# Nanobody mutations at an N-acetyltransferase interface

The target is an N-acetyltransferase from an Acholeplasmataceae bacterium.

Target sequence, possibly a single domain: MIKIQHQMISYELDEKVVGFITFPLIKDGVVNINQTFTHTSHRGKGIAKELMDALYIHLKENNLKAVLNCSYAVKYFERYEEKKDVLA

Starting nanobody, numbered sequentially like the target rather than by an antibody scheme: QVQLQESGGGLVQAGGSLRLSCAASAAMSSIFQIGWYRQAPGKERAAAAAAFINGNISAADSVKGRFTISRDNAKNTVYLQMNSLKPEDTAVYYCAALYKSYGYTRYWGQGTQVTVSS

Predicted starting complex, target first:
Amino acid sequence: MIKIQHQMISYELDEKVVGFITFPLIKDGVVNINQTFTHTSHRGKGIAKELMDALYIHLKENNLKAVLNCSYAVKYFERYEEKKDVLA
Amino acid sequence: QVQLQESGGGLVQAGGSLRLSCAASAAMSSIFQIGWYRQAPGKERAAAAAAFINGNISAADSVKGRFTISRDNAKNTVYLQMNSLKPEDTAVYYCAALYKSYGYTRYWGQGTQVTVSS
């Protein structure tokens, strides 16, 4: 189950967080996508992409812009250039 | 197994203040995120405020500027200072901690009732 709480989007299985992306607010309307994690038991299952896809929607729905400070996020937006409308 | 104990809830008049405490049985240095969630009658549990290990603070828009989260690492305790309380802040408040050293497992407290009378 994907949850967005406390400037963190997480893939949760009961109490275990098996993947997350953090996006702390750095100024009005701008977040910093600065950390990703995928638990070793769940790597290669597309969890990081699922989290970024959901985060993109969250940013659009809340009129937020993002700067990127993690390698996965940089690669994601390089691959999905049409989604750069949320980049600051 | 990590245990969290909330305290400091109670009845308060609108405009008043309360300070909630959450004592953790494991070291605060092992916590990636610790924060407060609340569940009002008939509603889903929602995020209120959280602190991350790197010092970042999160607060929901509904409590921003009124609630302040802080930590006392020596006492393994996190606090929620709630000011300018409104009747809509009435809820059960839960402390939850995400522990890095336990493979990013989240532990929950039992909750403390906060009731704000008009």
């Amino acid at each position: 189950m994907i949850k967005i709480q406390h400037q963190m989007i997480s893939y949760e299985l009961d109490e275990k967080v098996v993947g997350f992306i953090t996006f702390p607010l750095i100024k009005d309307g701008v977040v910093n996508i600065n950390q990703t994690f995928t638990h070793t038991s769940h790597r290669g299952k597309g969890i990081a992409k699922e989290l970024m896809d959901a985060l993109y929607i969250h940013l659009k729905e809340n009129n937020l812009k993002a700067v990127l400070n993690c390698s996965y996020a940089v690669k994601y937006f390089e691959r999905y250039e049409e989604k750069k409308d949320v980049l600051a | 197994q990590v245990q969290l104990q909330e305290s400091g809830g109670g009845l308060v008049q609108a405009g008043g203040s309360l300070r909630l405490s959450c004592a953790a049985s494991a070291a605060m240095s092992s916590i990636f995120q610790i924060g407060w969630y609340r569940q009002a009658p008939g509603k889903e549990r929602a995020a209120a405020a959280a602190a991350f290990i790197n010092g970042n603070i999160s607060a929901a828009d509904s409590v921003k500027g009124r609630f302040t989260i802080s930590r006392d690492n020596a006492k393994n305790t996190v606090y929620l200072q709630m000011n300018s309380l409104k009747p809509e802040d009435t809820a059960v408040y839960y402390c939850a901690a995400l522990y890095k050293s336990y493979g990013y497992t989240r532990y929950w407290g039992q909750g403390t009732q906060v009731t704000v009378s008009s």

All structures and outcomes here come from computed predictions, not from measurements of binding.

## CDR1 and CDR2 around target H6 and F20

Trial 1 introduces F32R+S58E into the starting nanobody, the initial parent, and gives a large predicted loss. In the parent, F32 of CDR1 rests on target M8, F20, T22 and Q35, while S58 of CDR2 meets target H6 and Q7. The variant has no reliable modelled pose. Arginine may suit the partly hydrophobic patch poorly, or glutamate may crowd the target loop.

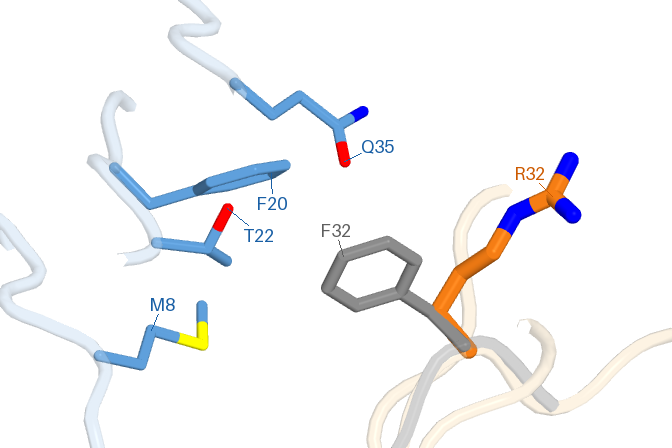
F32R, overlaid on the parent's pose, near target M8, F20, T22 and Q35, with the old side chain gray, the new one orange and target residues blue. The close-ups each come from a single predicted structure, whose polar contacts are dashed; the text follows the consensus of the predictions, so the two can differ.

Trial 2, Q33I+I57T, is strongly disfavored by the calculation. The parent's Q33 in CDR1 lies against target H6, whereas its I57 in CDR2 only grazes target Q7. The variant cannot be placed with confidence. Its closer contact makes position 33 the likelier cause, perhaps because branched isoleucine fits differently from flexible glutamine.

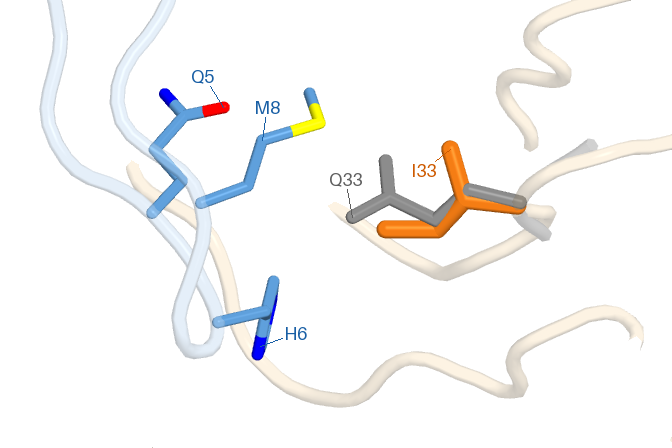
Q33I beside target Q5, H6 and M8.

In trial 3, Q33N+I57T is predicted to bind far more weakly. Asparagine keeps the amide but is one carbon shorter, and the binding mode is again uncertain. Polarity alone may not preserve the contact with target H6, although the shared I57T could explain both this result and the previous one.

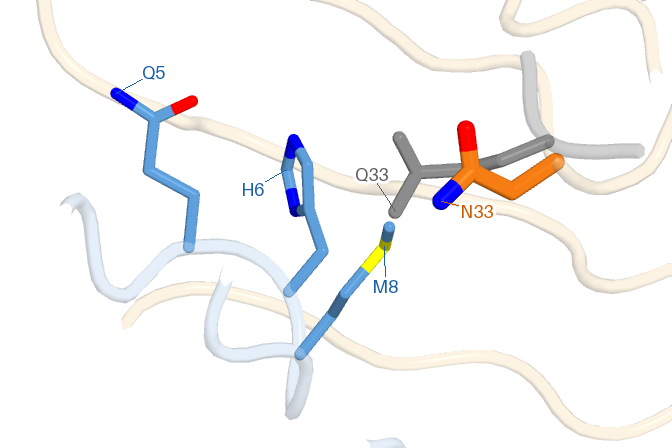
Q33N beside target Q5, H6 and M8.

## The aromatic contacts and target V17

Trial 4 combines F32W+Y104Q, for a large predicted loss. The parent's Y104 in CDR3 forms a main-chain hydrogen bond with target V17 and nestles against V17, F20 and F37. Glutamine could keep that bond but has no ring, while tryptophan enlarges the other aromatic side chain touching target F20. No dependable pose emerges to show which matters more.

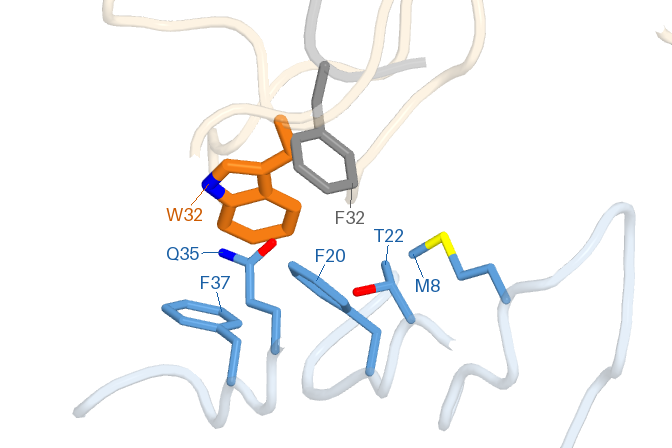
F32W near target M8, F20, T22, Q35 and F37.

The calculation strongly disfavors trial 5, F52H+L98W. In the parent, F52 of CDR2 covers target H6 and M8, and L98 of CDR3 touches target V17. Histidine is more polar than phenylalanine and tryptophan much bulkier than leucine. Either might disturb these hydrophobic contacts, and the modelled complex is unreliable.

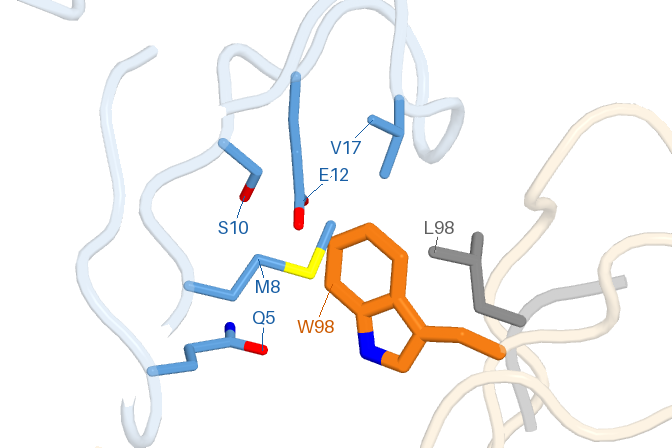
L98W near target Q5, M8, E12 and V17.

Trial 6, S58D+L98F, is predicted to be very harmful. It puts a charge beside target H6 and Q7 and a rigid ring where leucine met target V17, leaving the placement in doubt. Both larger residues tried at binder position 98 accompany losses, which suggests limited room, though neither is tested alone.

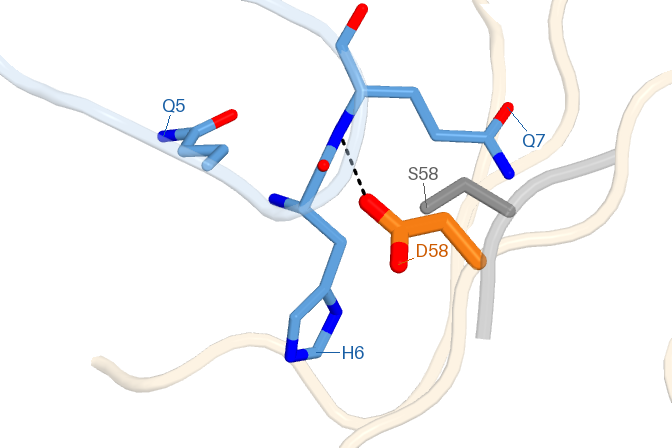
S58D beside target Q5, H6 and Q7.

## CDR3 along the target strand

Trial 7 makes F52I+R106G and incurs a large predicted loss. The parent's R106 in CDR3 forms a salt bridge with target E12 and a main-chain hydrogen bond with target E15. Glycine removes the side chain and may loosen the backbone, while isoleucine removes the ring over target H6 and M8. The variant finds no convincing pose.

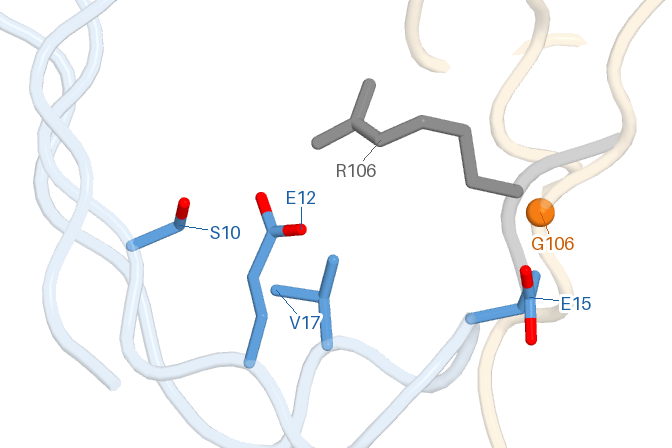
R106G, overlaid on the parent's pose, near target S10, E12, E15 and V17.

With Q33V+R106N, trial 8 is predicted to bind much more weakly. Valine shortens the side chain facing target H6, and asparagine lacks both the reach and the charge of the arginine that met target E12. With the pose unresolved, the result cannot tell us whether length, charge or position 33 is responsible.

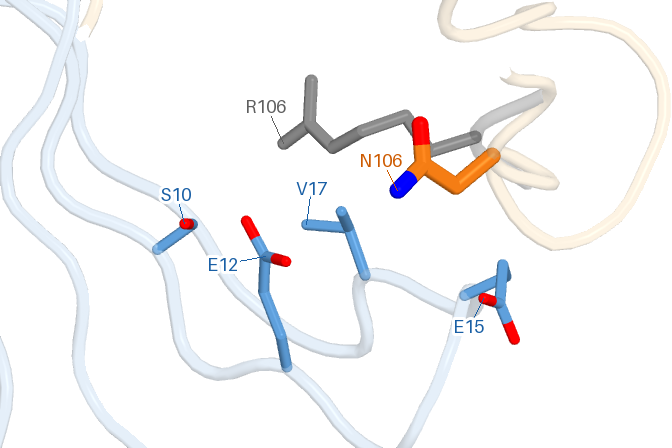
R106N, overlaid on the parent's pose, near target S10, E12, E15 and V17.

Trial 9, F52K+Y104Q, is heavily disfavored by the calculation. It removes the rings that meet target H6 and M8 on one side and target V17, F20 and F37 on the other. Flexible polar chains are probably poor substitutes on these largely nonpolar surfaces, and no trustworthy complex results.

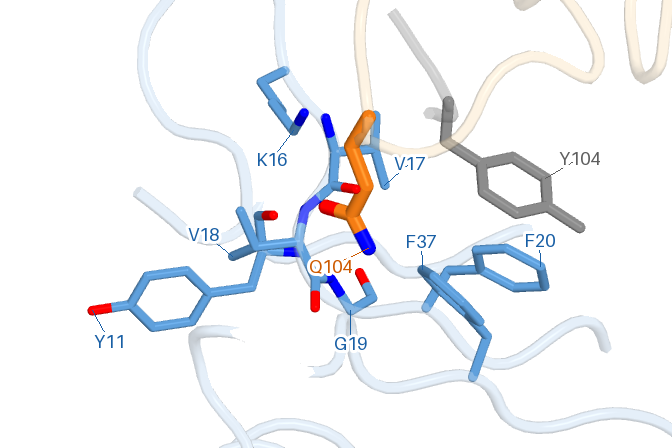
Y104Q, overlaid on the parent's pose, near target V17, V18, F20 and F37.

A large predicted loss follows F32L+Y104A in trial 10. Both new residues are nonpolar, but both are smaller than the rings that flank target F20 in the parent. The pose is uncertain, so the inference that this patch needs aromatic bulk as well as hydrophobicity is tentative.

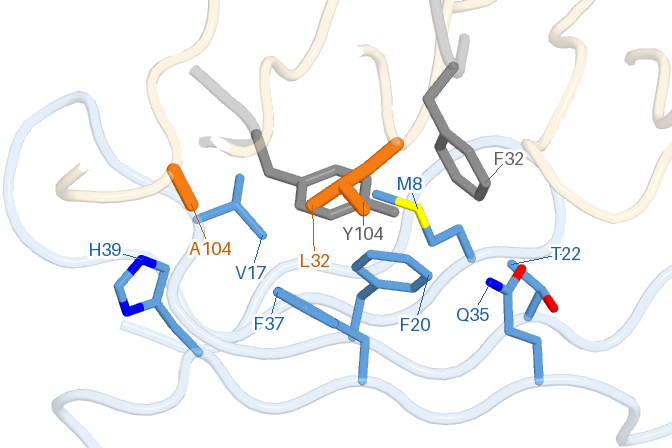
Y104A and F32L near target M8, V17, F20, T22, Q35 and F37.

## The H6 loop and the CDR3 contacts

Trial 11, F52W+S58D, gives a predicted loss. Both positions border target H6 in the parent. Tryptophan keeps an aromatic face but widens it, and aspartate adds charge nearby. Crowding or the cost of burying that charge could explain the result, but the model offers no firm pose to check.

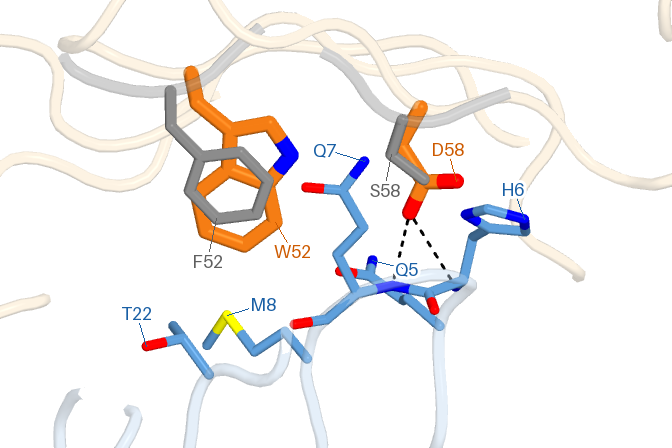
F52W and S58D near target H6, Q7, M8 and T22.

Trial 12, S58A+Y102E, gives a predicted gain and becomes the parent. A58 keeps serine's contacts with target H6 and Q7, suggesting that a small side chain suffices without the hydroxyl. In CDR3, Y102 had no persistent target contact, whereas E102 makes a backbone hydrogen bond to target H39. That bond does not establish a need for negative charge, and neither mutation can be credited alone.

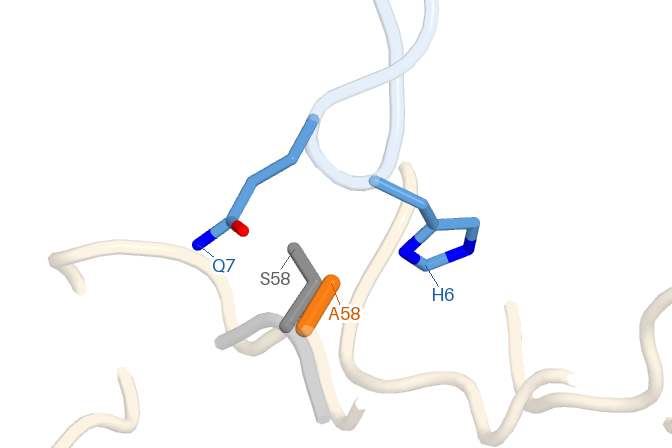
S58A beside target H6 and Q7.

In trial 13, F52Y+R106Y is predicted to bind far more weakly than the new parent. One mutation adds a hydroxyl to the ring near target H6 and M8, and the other trades the salt bridge to target E12 for an aromatic side chain. The variant lacks a credible pose, and this pair alone cannot assign the loss.

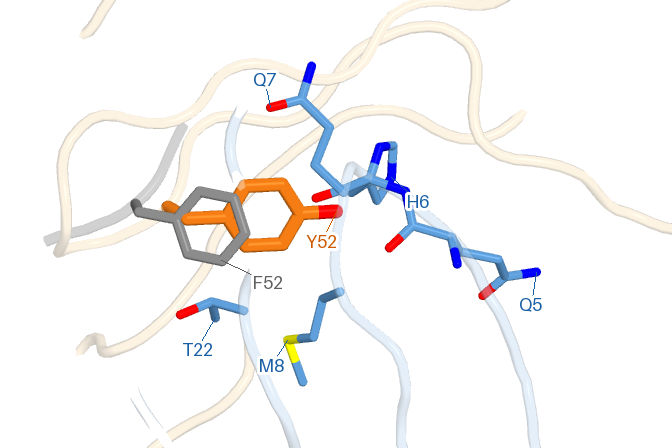
F52Y, overlaid on the parent's pose, near target H6, Q7, M8 and T22.

Trial 14, Q33L+T105K, is predicted to be very harmful. The parent's T105 in CDR3 touches target E15 and hydrogen-bonds to target K16. Lysine might attract the glutamate, but would also bring like charges together near K16. Leucine meanwhile removes the amide beside target H6. These explanations remain conjectures because the variant's position is poorly defined.

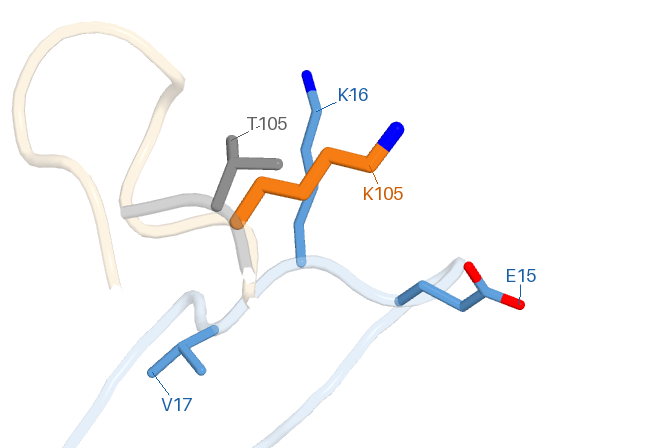
T105K beside target E15, K16 and V17.

## CDR3 between target E12 and H39

The calculation favors trial 15, S101G+G103F, and both CDR3 mutations are carried forward. G103 only brushed target H39, whereas F103 lies against both K16 and H39 of the target. A ring can cover lysine's hydrocarbon stem and histidine's flat face. Binder position 101 makes no lasting contact before or after, though glycine may help the loop bend. The pair is favored despite losing binder F52's contact with target H6 and binder W108's hydrogen bond to target E15.

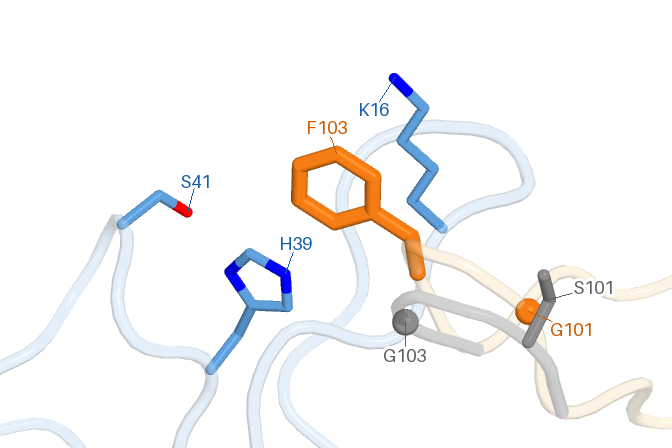
G103F and S101G near target K16, H39 and S41.

Trial 16, F103Y+Y104K, brings a large predicted loss. It adds a hydroxyl to the ring at target K16 and H39, and substitutes a charged chain for the ring at target F20 and F37. No reliable pose remains. Every replacement of binder Y104 has accompanied a large predicted loss, which points toward that ring without isolating it.

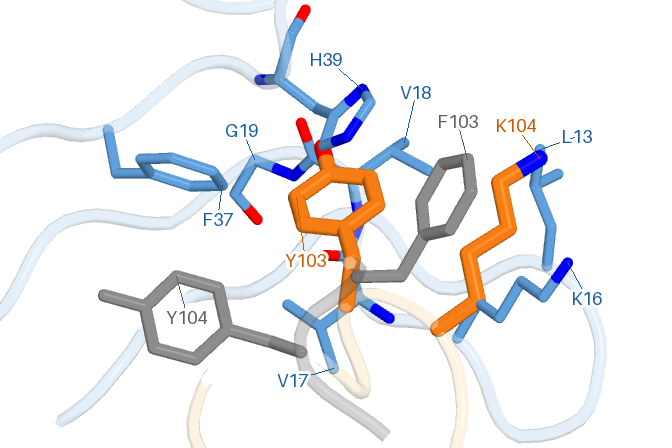
F103Y and Y104K, overlaid on the parent's pose, near target K16, V17, F37 and H39.

Trial 17, A58L+F103A, is predicted to bind much more weakly. Leucine adds bulk at target H6 and Q7, while alanine strips away the ring covering target K16 and H39. The complex is too uncertain to distinguish overfilling one site from emptying the other.

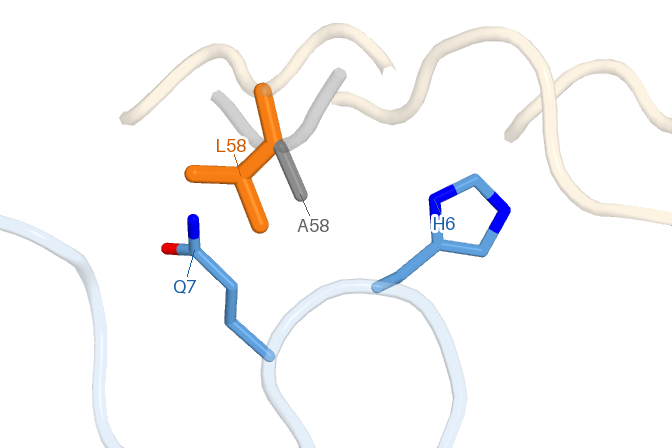
A58L beside target H6 and Q7.

Trial 18, I57T+R106Y, is predicted to bind more tightly and becomes the parent. T57, like isoleucine, scarcely reaches target Q7. Y106 gives up the salt bridge but lies against target E12 and V17 and keeps the main-chain hydrogen bond to target E15. Elsewhere, binder F103 gains target V18, while binder F32 loses target M8 and binder N56 loses target P24.

The broader nonpolar contact plausibly compensates for the lost charge pairing. Both mutations appeared earlier in disfavored pairs, so suspicion now falls on Q33I, Q33N and F52Y, although the parent has also changed since those trials.

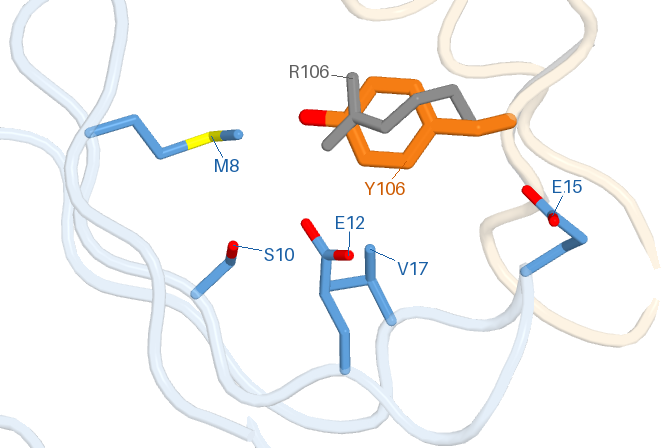
R106Y near target M8, E12, E15 and V17.

Trial 19, F103Y+Y106F, gives a predicted loss and is not retained. Y103 keeps target K16, V18 and H39, reaches target H42 and hydrogen-bonds to target S41, and binder F32 regains target M8. F106 still touches target E12 and V17, but its main-chain hydrogen bond to target E15 is gone. Since that bond does not use tyrosine's hydroxyl, a shift of the backbone may be involved. The contacts do not fully explain the result, and added contacts evidently need not improve a prediction.

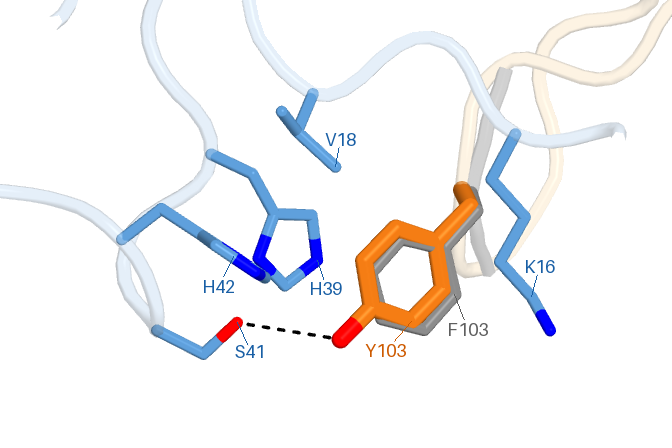
F103Y near target K16, V18, H39, S41 and H42.

## What the target asks of a binder

The best design comes from trial 18 and carries I57T+S58A+S101G+Y102E+G103F+R106Y. It shows a large predicted gain over the starting nanobody, with a moderately confident interface.

Final sequence: QVQLQESGGGLVQAGGSLRLSCAASAAMSSIFQIGWYRQAPGKERAAAAAAFINGNTAAADSVKGRFTISRDNAKNTVYLQMNSLKPEDTAVYYCAALYKGEFYTYYWGQGTQVTVSS

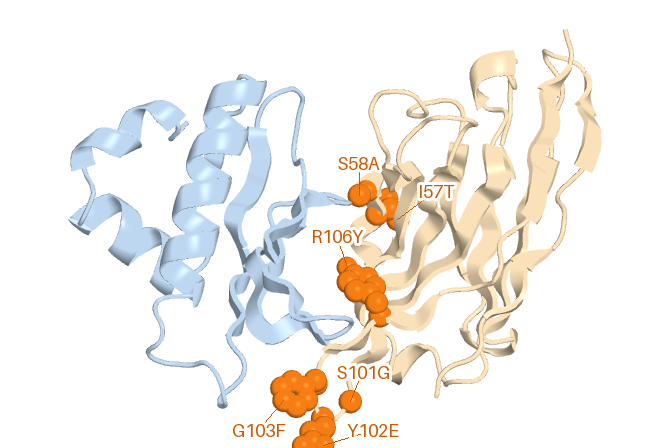
The final complex, with the target pale blue, the binder pale orange and side chains that differ from the start as orange spheres.

The predictions favor a CDR3 that pairs its backbone with the target and covers the neighboring side chains. Binder Y104 and Y106 make main-chain hydrogen bonds to target V17 and E15, respectively, and binder E102 has a backbone hydrogen bond to target H39. Aromatic residues suit this stretch: F103 against target K16, V18 and H39, Y104 against target F20 and F37, and Y106 against target E12 and V17. A salt bridge to E12 appears dispensable. Binder F32 adds a ring at target F20, F52 and the aliphatic L98 meet target M8, and T105 touches target E15.

Around target H6, the predictions favor a close fit from binder Q33, the framework residues Y37 and A47, and the small A50 and A58, with Y37 supplying a hydrogen bond. Of these, only position 58 changes in a favored variant, and it stays small.

The calculation disfavors variants that enlarge or charge binder position 58, enlarge L98, or replace F32, Q33, F52 or Y104. Because every trial changes two residues, these cautions apply most firmly to the pairs tested. The predicted gains come from keeping those anchors while changing peripheral positions and adding aromatic contact along CDR3.